Mutations in an antibody Fv modelled against a Thiomonas excisionase

The starting design was an antibody Fv whose heavy and light chains both sat against a largely helical surface of the excisionase (Xis) from Thiomonas. All structures and outcomes described here were computed, and none rests on a binding measurement.

Target sequence: MTQTPTQTPPAQTLLTVKTVQQWTQLSRTTIYRLTVSGHLHPVRIGRALRFRRDEIAALMQNGVTTIADNLAP

Starting design: VH: EVQLVQSGAEVKKPGASVKVSCKASGYTFTHHNMYWVRQAPGQGLEWIGEIDPDDGETNFNEKFKSRATLTVDTSTSTAYLELSSLRSEDTAVYYCARGFFSGYWGQGTLVTVSS VL: DIQMTQSPSSLSASVGDRVTITCKASQNIDTLLAWFQQKPGKAPKGLIYSAKKLNSGVPSRFSGSGSGTDFTLTISSLQPEDFATYYCQQYYQPPRTFGQGTKVEIK

A model of the two together, with the target as the first chain:
């Protein structure tokens, strides 16, 4: 099914996991835990996961370290 | 609270190696990358590299890549920097940090390289 | 490598002064810039990330601004504990690079 943006369009820039680690200073395992918990919504391109730039920026604004430390197992 | 406690000062001769430890507590060690930075006396800060403690993957400033080794021991929540082929310009305080902007830094380890 | 250039290298100021420090990146780094304070003999302390977001516990007299290549750190009313060296650092892409530092001294 098609998904239509209702408020803001998704960011056009997609980031690799390595770039997300660079910007958030989190381990790879924590980035995947953020995905499982619903804080991040990556897209799959082939075998790779890609992350929306605006979603990472929003996570950083909201205190990414605090969110990551409070994740459920 | 988050604490990073580093090993004590070292005096080395040129050509030797040094291994600095950084023991972490107060958080889940494998959830945050560990960073290594140095500061020569009277100088600014220089990034050496970083390690993902979950899988051991590293990223280095190219300047150090041939001489630096970053490792972790997850059973003791300890990160290590080893720098080989030391020269006098490697004299510096070496810091570990969990995230630059979070403010969690070790106390620093002075490494002096002199003949 | 992204080169970070701070201005001035040092400045003298009095308690109560407004202090502005600039940092220029050699290429666009978006807002992926942090500011640090360091006192002699101490580890650096993070003040600001994402160009303008204050770390927890940092006094509101500190503020940051800018995007792209030009960034500023402002201390609106300098306090005795603010005499230190300040560094900017980009985390847009490897290698992570710092500015050369700005020493804020007592006038």
């Amino acid at each position: 099914m098609t998904q239509t943006p209702t408020q803001t369009p998704p960011a056009q820039t997609l980031l690799t996991v390595k770039t997300v680690q660079q910007w958030t200073q989190l381990s790879r395992t924590t980035i995947y835990r953020l995905t499982v918990s619903g804080h991040l919504h990556p897209v799959r391109i082939g075998r790779a996961l890609r992350f929306r730039r605006d979603e990472i920026a929003a996570l950083m604004q909201n205190g990414v370290t605090t969110i990551a430390d409070n994740l459920a197992p | 609270e988050v604490q990073l406690v580093q090993s004590g000062a070292e005096v080395k001769k040129p050509g030797a190696s040094v291994k600095v430890s950084c023991k972490a507590s107060g958080y889940t060690f494998t959830h945050h990358n560990m960073y290594w930075v140095r500061q020569a006396p009277g100088q600014g800060l220089e990034w050496i590299g970083e390690i993902d403690p979950d899988d051991g993957e590293t990223n280095f400033n190219e300047k150090f890549k041939s001489r630096a080794t970053l490792t972790v021991d997850t059973s003791t929540s300890t990160a290590y920097l080893e720098l080989s082929s030391l020269r006098s310009e490697d004299t510096a305080v070496y810091y570990c940090a969990r995230g630059f902007f979070s403010g969690y830094w070790g106390q620093g380890t002075l490494v002096t390289v002199s003949s | 490598d992204i080169q970070m250039t701070q201005s001035p290298s040092s400045l003298s100021a009095s308690v109560g002064d407004r202090v502005t420090i600039t940092c220029k990146a050699s290429q666009n780094i978006d807002t992926l810039l942090a500011w640090f304070q360091q006192k002699p003999g101490k580890a650096p302390k993070g003040l600001i990330y994402s160009a303008k977001k204050l770390n927890s516990g940092v006094p509101s007299r500190f503020s940051g601004s800018g995007s792209g290549t030009d960034f500023t750190l402002t201390i609106s009313s300098l306090q005795p504990e603010d005499f230190a060296t300040y560094y900017c650092q980009q985390y847009y892409q490897p290698p992570r690079t710092f500015g050369q530092g700005t020493k804020v001294e007592i006038k």

Residues are numbered sequentially along each chain, not by an antibody convention, and those without a heavy-chain or light-chain label belong to the target. The first two heavy-chain CDRs lay along the target loop from Gln25 to Ser27 and reached the flanking helices at Lys18, Gln21 and Arg28. Heavy-chain CDR3 touched Gln25, Met60 and Asp69, while the light chain met Gln22, Trp23, Arg53, Met60 and Gln61. Each variant was compared with its parent, the best design up to that point.

With threonine in place of heavy-chain Asp52 and lysine in place of light-chain Arg96, predicted affinity stood below that of the parent. The aspartate, in CDR2, had hydrogen-bonded to Gln21 and the backbone of Arg28 while resting on Ser27; threonine kept only the Ser27 contact. The lysine, in CDR3, retained arginine's bond to the Gln22 backbone but no longer packed against that residue. Either loss could have mattered, and the starting design remained the parent.

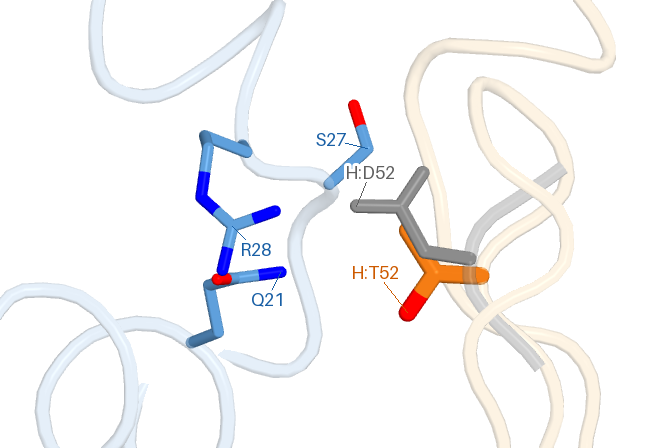
Threonine in place of heavy-chain Asp52 near target Gln21, Ser27 and Arg28, with the old side chain gray, the new one orange and target residues blue. Here and below, any dashes link polar atoms that lie close in one sampled model; the text goes by what most predictions agree on, which may be fewer bonds.

The mutant with tryptophan in place of light-chain Arg96 showed enhanced binding in the prediction. Tryptophan packed against Gln22 without arginine's hydrogen bond to its backbone, and light-chain Tyr91 also lost its bond to Gln22. A broad, rigid ring may have covered this glutamine better than a flexible charged side chain, which is costly to remove from water. This variant became the parent.

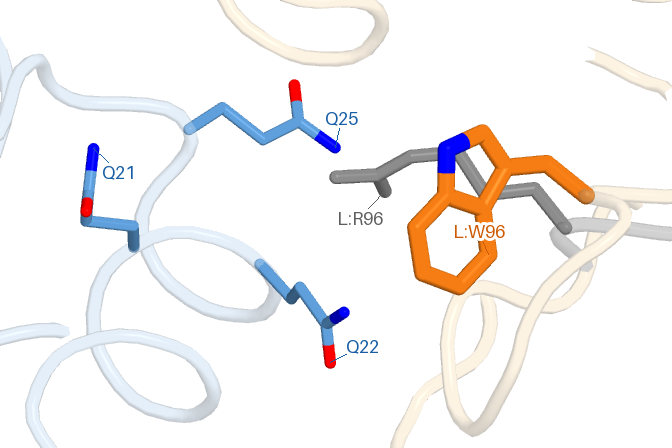
Tryptophan in place of light-chain Arg96, with target Gln21, Gln22 and Gln25.

Introducing tyrosine in place of heavy-chain Asn33, in CDR1, raised the predicted affinity. Asparagine had touched only Gln25, through packing and a backbone-to-backbone hydrogen bond. Tyrosine preserved that bond and spread across Gln21, Gln22, Gln25, Leu26 and Ser27. Its ring apparently filled space where the helix runs into the loop, showing how even a polar surface can offer packing to an aromatic residue. The mutation was carried forward.

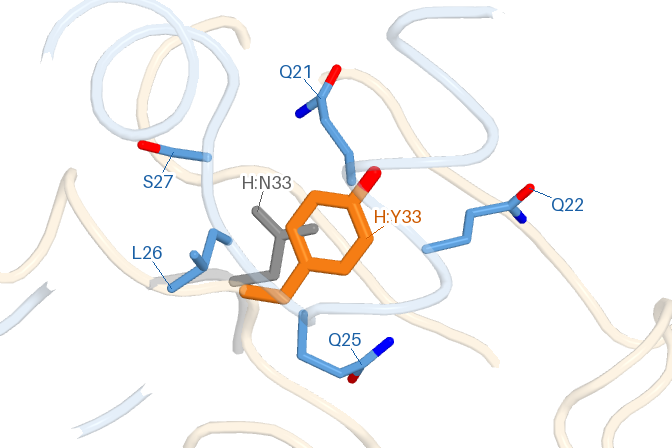
Tyrosine in place of heavy-chain Asn33, with target Gln21, Gln22, Gln25, Leu26 and Ser27.

When tyrosine was put in place of heavy-chain Asp52, the association was predicted to weaken greatly. The complex could not be modelled with confidence, so no new contacts could be assigned. The ring was plausibly too large for the site that aspartate occupied among Gln21, Ser27 and Arg28, and the parent was retained.

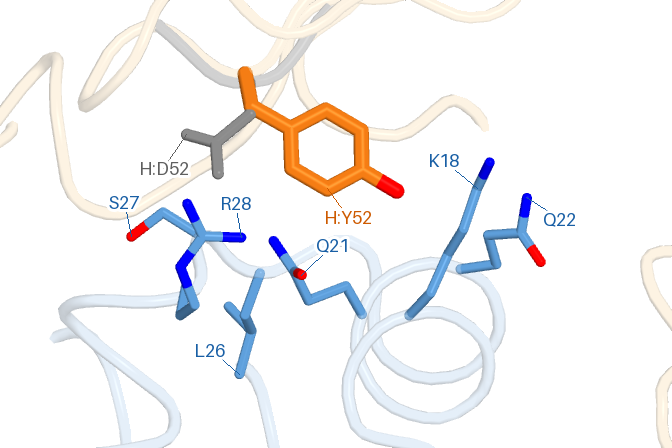
Tyrosine in place of heavy-chain Asp52, with target residues including Gln21, Ser27 and Arg28.

The variant with aspartate in place of heavy-chain Glu57 and valine in place of light-chain Tyr49 had a tighter modelled grip than before. In the parent, the CDR2 glutamate had formed salt bridges with Lys18 and Arg28, whereas the shorter aspartate reached only Lys18. The framework tyrosine had packed on Met60 and bonded to its backbone, but valine scarcely reached it, and light-chain Lys53 lost its bond to the Gln61 backbone. These losses did not explain the gain, and neither mutation could be credited alone. Both passed into the new parent.

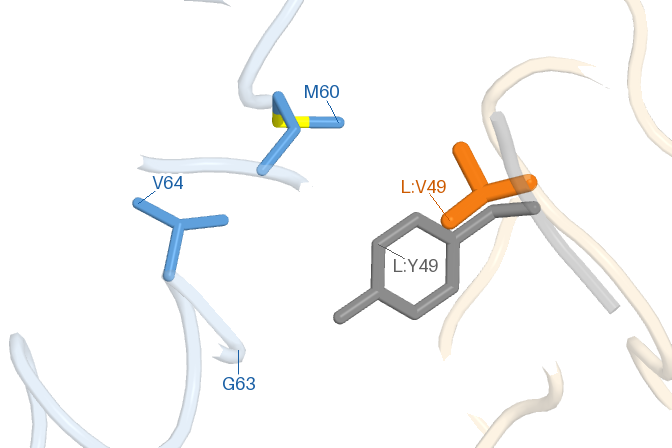
Valine in place of light-chain Tyr49, with target Met60, Gly63 and Val64.

When asparagine was restored in place of heavy-chain Tyr33, the computed complex was much weaker. The backbone bond and packing at Gln25 survived, but the contacts with Gln21, Gln22, Leu26 and Ser27 disappeared. Heavy-chain Glu50 also lost the hydrogen bonds it made to Gln22 and Gln25 in the parent. The ring therefore seemed to support neighbouring interactions as well as its own, and tyrosine was kept.

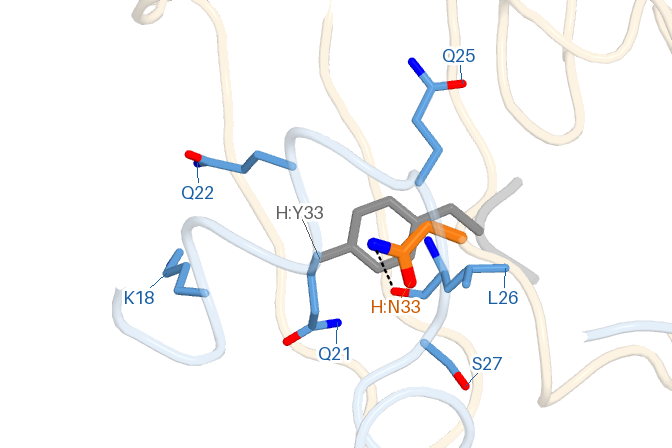
Asparagine in place of heavy-chain Tyr33, with target residues including Gln21, Gln22, Gln25, Leu26 and Ser27.

With glutamine in place of heavy-chain Asp57, predicted affinity stood about level with the parent's. The salt bridge to Lys18 vanished, and glutamine found no lasting partner on the target. That ion pair evidently contributed little, perhaps because water competed well for both charges. The parent was unchanged.

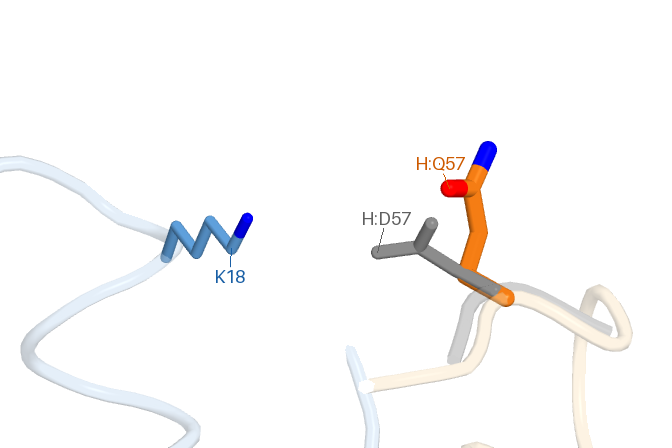
Glutamine in place of heavy-chain Asp57, with target Lys18.

In the mutant with glutamate in place of heavy-chain Asn59, also in CDR2, computed binding was essentially preserved. A hydrogen bond to Lys18 and packing on Gln22 gave way to a salt bridge with Lys18. Adding a charge beside this lysine thus mattered about as little as removing one had, and the mutation was not adopted.

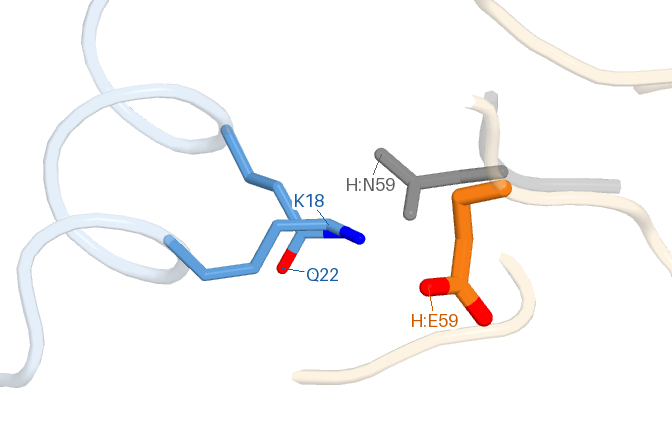
Glutamate in place of heavy-chain Asn59, with target Lys18 and Gln22.

Introducing glutamine in place of heavy-chain Asp52 sharply lowered the predicted affinity. Glutamine reproduced the bonds to Gln21 and the Arg28 backbone and the packing on Ser27, so its own contacts did not account for the result. Nearby, however, heavy-chain Tyr33 and Glu50 both lost hold of Gln22. The longer side chain may have disturbed its neighbours, or the negative charge may have been needed near Arg28. Together with the threonine and tyrosine variants, this suggested a site fitted to a short acidic residue, and aspartate stayed.

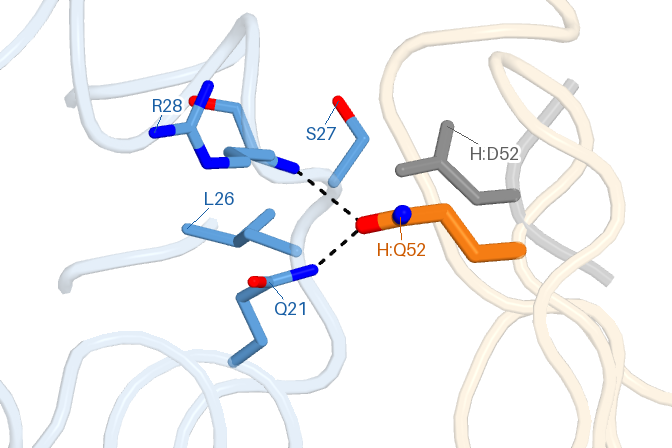
Glutamine in place of heavy-chain Asp52, with target Gln21, Leu26, Ser27 and Arg28.

When glutamate was put in place of heavy-chain Phe101 and phenylalanine in place of light-chain Lys53, the association was expected to persist at about the same strength. The CDR3 ring had packed on Thr24, Gln25, Met60 and Val64. Glutamate instead lay against Gly63 and Thr65, hydrogen-bonding to the Thr65 side chain and the backbones of Val64 and Thr65. The new light-chain phenylalanine, in CDR2, rested on Gln61 as lysine had. Polar bonds may have compensated for the lost packing, although the pairing left this uncertain. Neither mutation was kept.

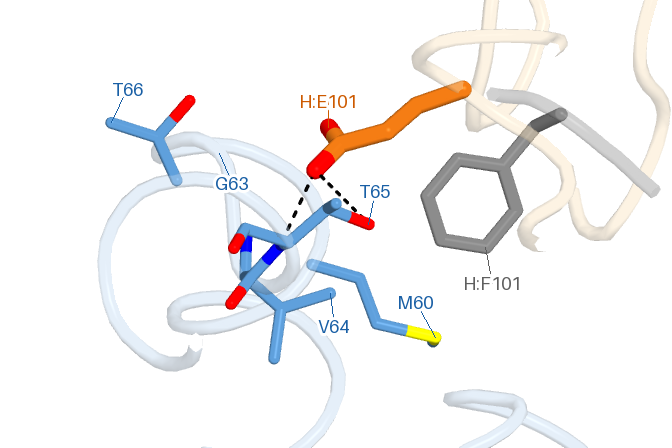
Glutamate in place of heavy-chain Phe101, with the old binder laid onto the new pose and target Met60, Gly63, Val64, Thr65 and Thr66 drawn.

The variant with glutamate in place of light-chain Asp30, in CDR1, had a predicted grip neither appreciably tighter nor looser than before. Both acids formed a salt bridge with Arg53, whose long, flexible side chain could presumably accommodate the extra methylene group. The parent kept its aspartate.

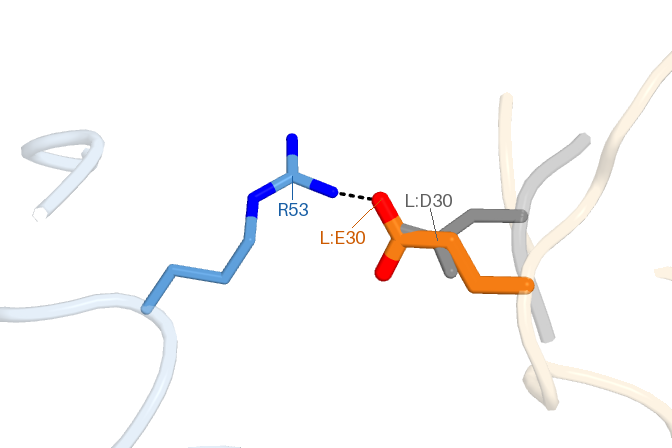
Glutamate in place of light-chain Asp30, with target Arg53.

When tyrosine was introduced in place of heavy-chain His32 and aspartate in place of heavy-chain Phe100, the modelled complex was far weaker. Tyrosine maintained histidine's packing on Leu26 and hydrogen bond to Asp69. The aspartate, in CDR3, gave up phenylalanine's packing and backbone bond at Gln25 and bonded to Thr65 instead, while heavy-chain Arg98 lost its salt bridge with Asp69. Exchanging a ring for an acid near that ion pair seemed the likelier cause, but neither mutation was tested alone. Both were discarded.

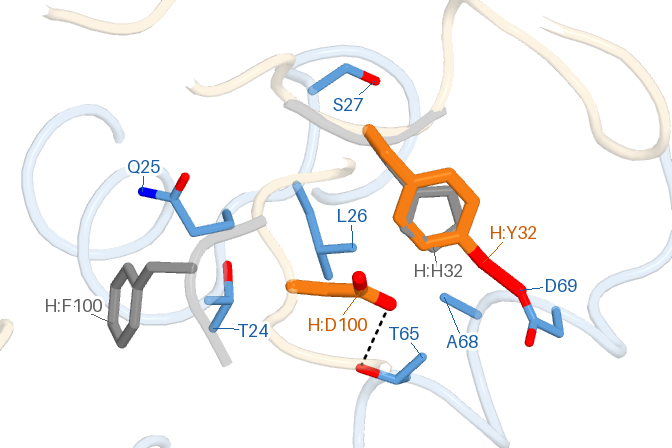
Tyrosine in place of heavy-chain His32 and aspartate in place of heavy-chain Phe100, with target residues including Gln25, Leu26, Thr65 and Asp69.

With aspartate in place of light-chain Lys53, computed affinity stood roughly level with that of the parent. Aspartate lay against Gln61, as lysine and phenylalanine had done. Since even charge reversal made little difference, this contact appeared insensitive to side-chain chemistry, and the parent was retained.

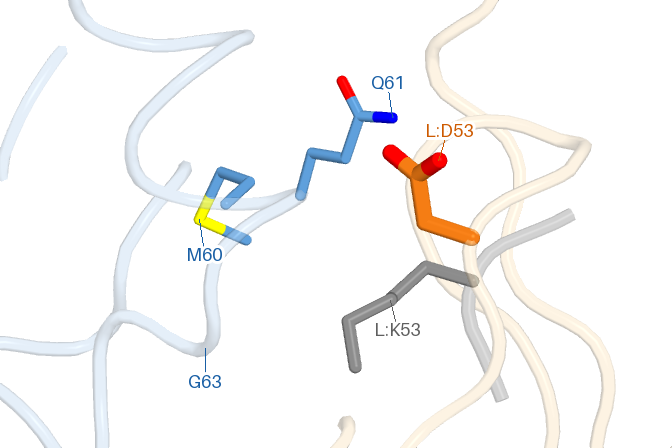
Aspartate in place of light-chain Lys53, with target Met60, Gln61 and Gly63.

The mutant with lysine in place of light-chain Ser50, in CDR2, showed diminished binding in the prediction. Serine had only grazed Met60 and Gln61, whereas lysine packed on Ala57 and Met60. At the same time, heavy-chain Phe101 lost contact with Val64 and light-chain Tyr91 with Trp23. A long, charged side chain against nonpolar residues may have cost more than its packing returned, so serine was kept.

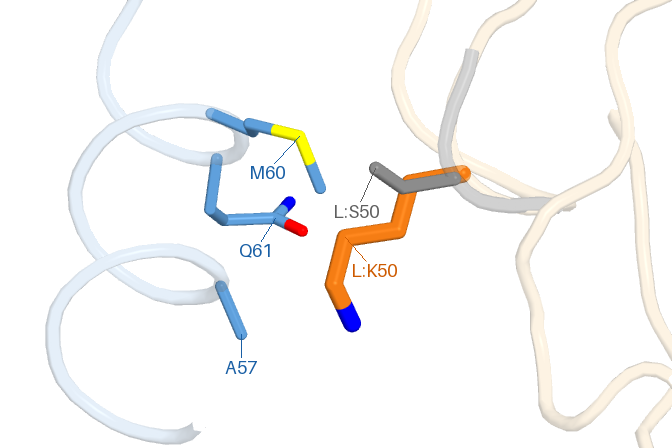
Lysine in place of light-chain Ser50, with target Ala57, Met60 and Gln61.

Introducing glutamine in place of heavy-chain Thr30 and histidine in place of heavy-chain Tyr33 lowered the predicted affinity greatly. Glutamine preserved the backbone bond to Ser27. Histidine kept the contacts with Gln21, Gln25 and Leu26 and added hydrogen bonds to Gln21 and the Leu26 backbone, but it no longer covered Gln22 or Ser27, and heavy-chain Glu50 lost its bond to Gln22. The smaller ring was the more probable cause, given the earlier asparagine result, though it was not isolated. The variant was set aside.

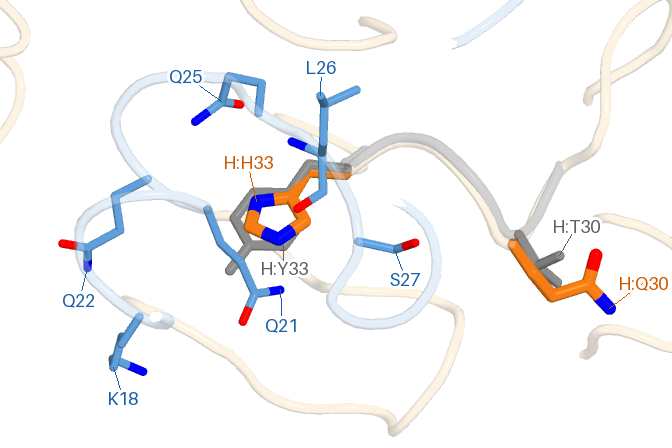
Histidine in place of heavy-chain Tyr33 and glutamine in place of heavy-chain Thr30, with target residues including Gln21, Gln22, Gln25, Leu26 and Ser27.

When glycine was put in place of heavy-chain Arg98, at the base of CDR3, the association was expected to weaken severely. The salt bridge with Asp69 disappeared with nothing to replace it, and heavy-chain Tyr33 and Glu50 lost contact with Ser27 and Gln25, respectively. Unlike the ion pair at Lys18, this one appeared important, although glycine might also have loosened the CDR itself. Arginine was retained.

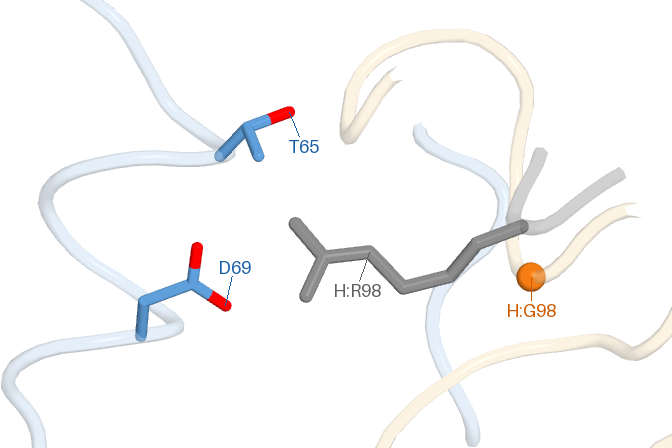
Glycine in place of heavy-chain Arg98, with target Thr65 and Asp69.

The variant with proline in place of heavy-chain Thr30, in CDR1, had much the same modelled grip as before. The hydrogen bond to Ser27 came from the backbone and survived with proline, as it had with glutamine. The side chain here seemed to matter little, and the parent was unchanged.

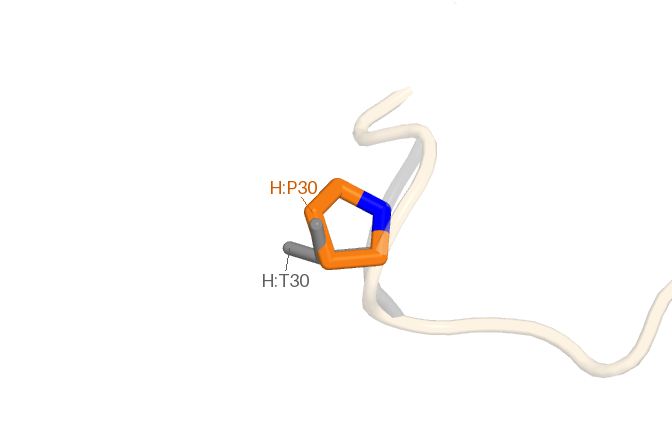
Proline in place of heavy-chain Thr30, with no target residue close enough to be drawn.

When glutamine was introduced in place of heavy-chain Tyr33 and isoleucine in place of heavy-chain Arg98, the predicted complex was much weaker. Glutamine, like asparagine, held only Gln25, and isoleucine made no persistent target contact, leaving Asp69 without its salt bridge. The loss could not be divided between the mutations, but it agreed with the single substitutions at both positions. Neither was adopted.

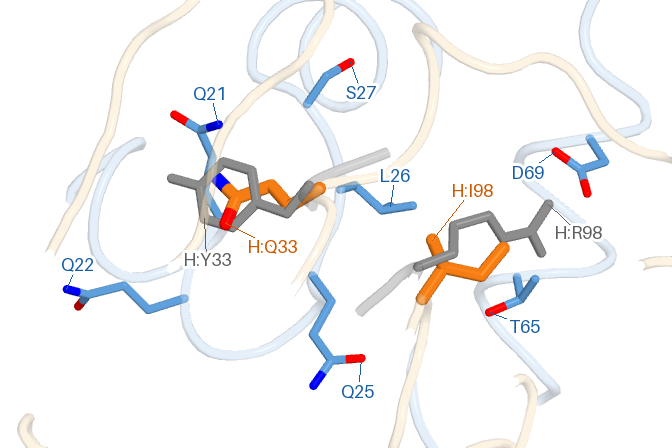
Glutamine in place of heavy-chain Tyr33 and isoleucine in place of heavy-chain Arg98, with target residues including Gln22, Gln25, Ser27 and Asp69.

The best design overall was therefore the parent carrying heavy-chain Tyr33 and Asp57 with light-chain Val49 and Trp96. Its interface was modelled with confidence, and it was predicted to bind far better than the starting design.

Final design: VH: EVQLVQSGAEVKKPGASVKVSCKASGYTFTHHYMYWVRQAPGQGLEWIGEIDPDDGDTNFNEKFKSRATLTVDTSTSTAYLELSSLRSEDTAVYYCARGFFSGYWGQGTLVTVSS VL: DIQMTQSPSSLSASVGDRVTITCKASQNIDTLLAWFQQKPGKAPKGLIVSAKKLNSGVPSRFSGSGSGTDFTLTISSLQPEDFATYYCQQYYQPPWTFGQGTKVEIK

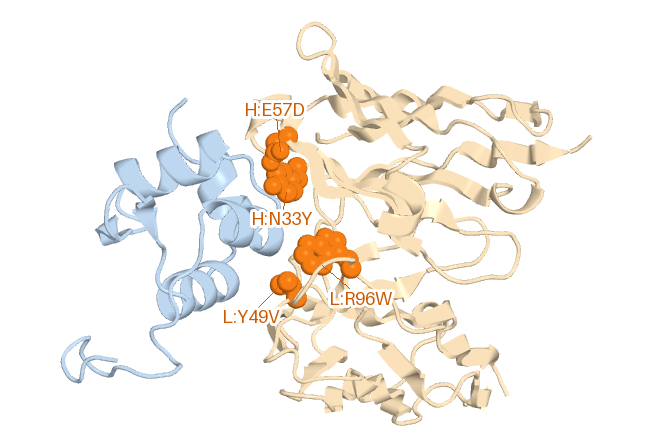
The whole final complex, with the target pale blue, the binder pale orange and side chains that differ from the start shown as orange spheres.

For this target, the predictions favored aromatic cover of the stretch from Gln21 to Ser27, with tyrosine at heavy-chain position 33 and tryptophan at light-chain position 96. They also favored a short acid at heavy-chain position 52, between Gln21 and Arg28, and arginine at heavy-chain position 98, opposite Asp69. The case for heavy-chain Phe100 against Gln25, and for heavy-chain Asp57 together with light-chain Val49, rested on paired mutations only. Heavy-chain positions 30, 57 and 59 and light-chain positions 30 and 53 tolerated the single substitutions made in the final design, and extra charge pairing with Lys18 offered no clear benefit. The predictions argued against smaller polar residues at heavy-chain position 33, longer or bulkier ones at heavy-chain position 52, removal of the arginine facing Asp69, and lysine at light-chain position 50 beside Met60.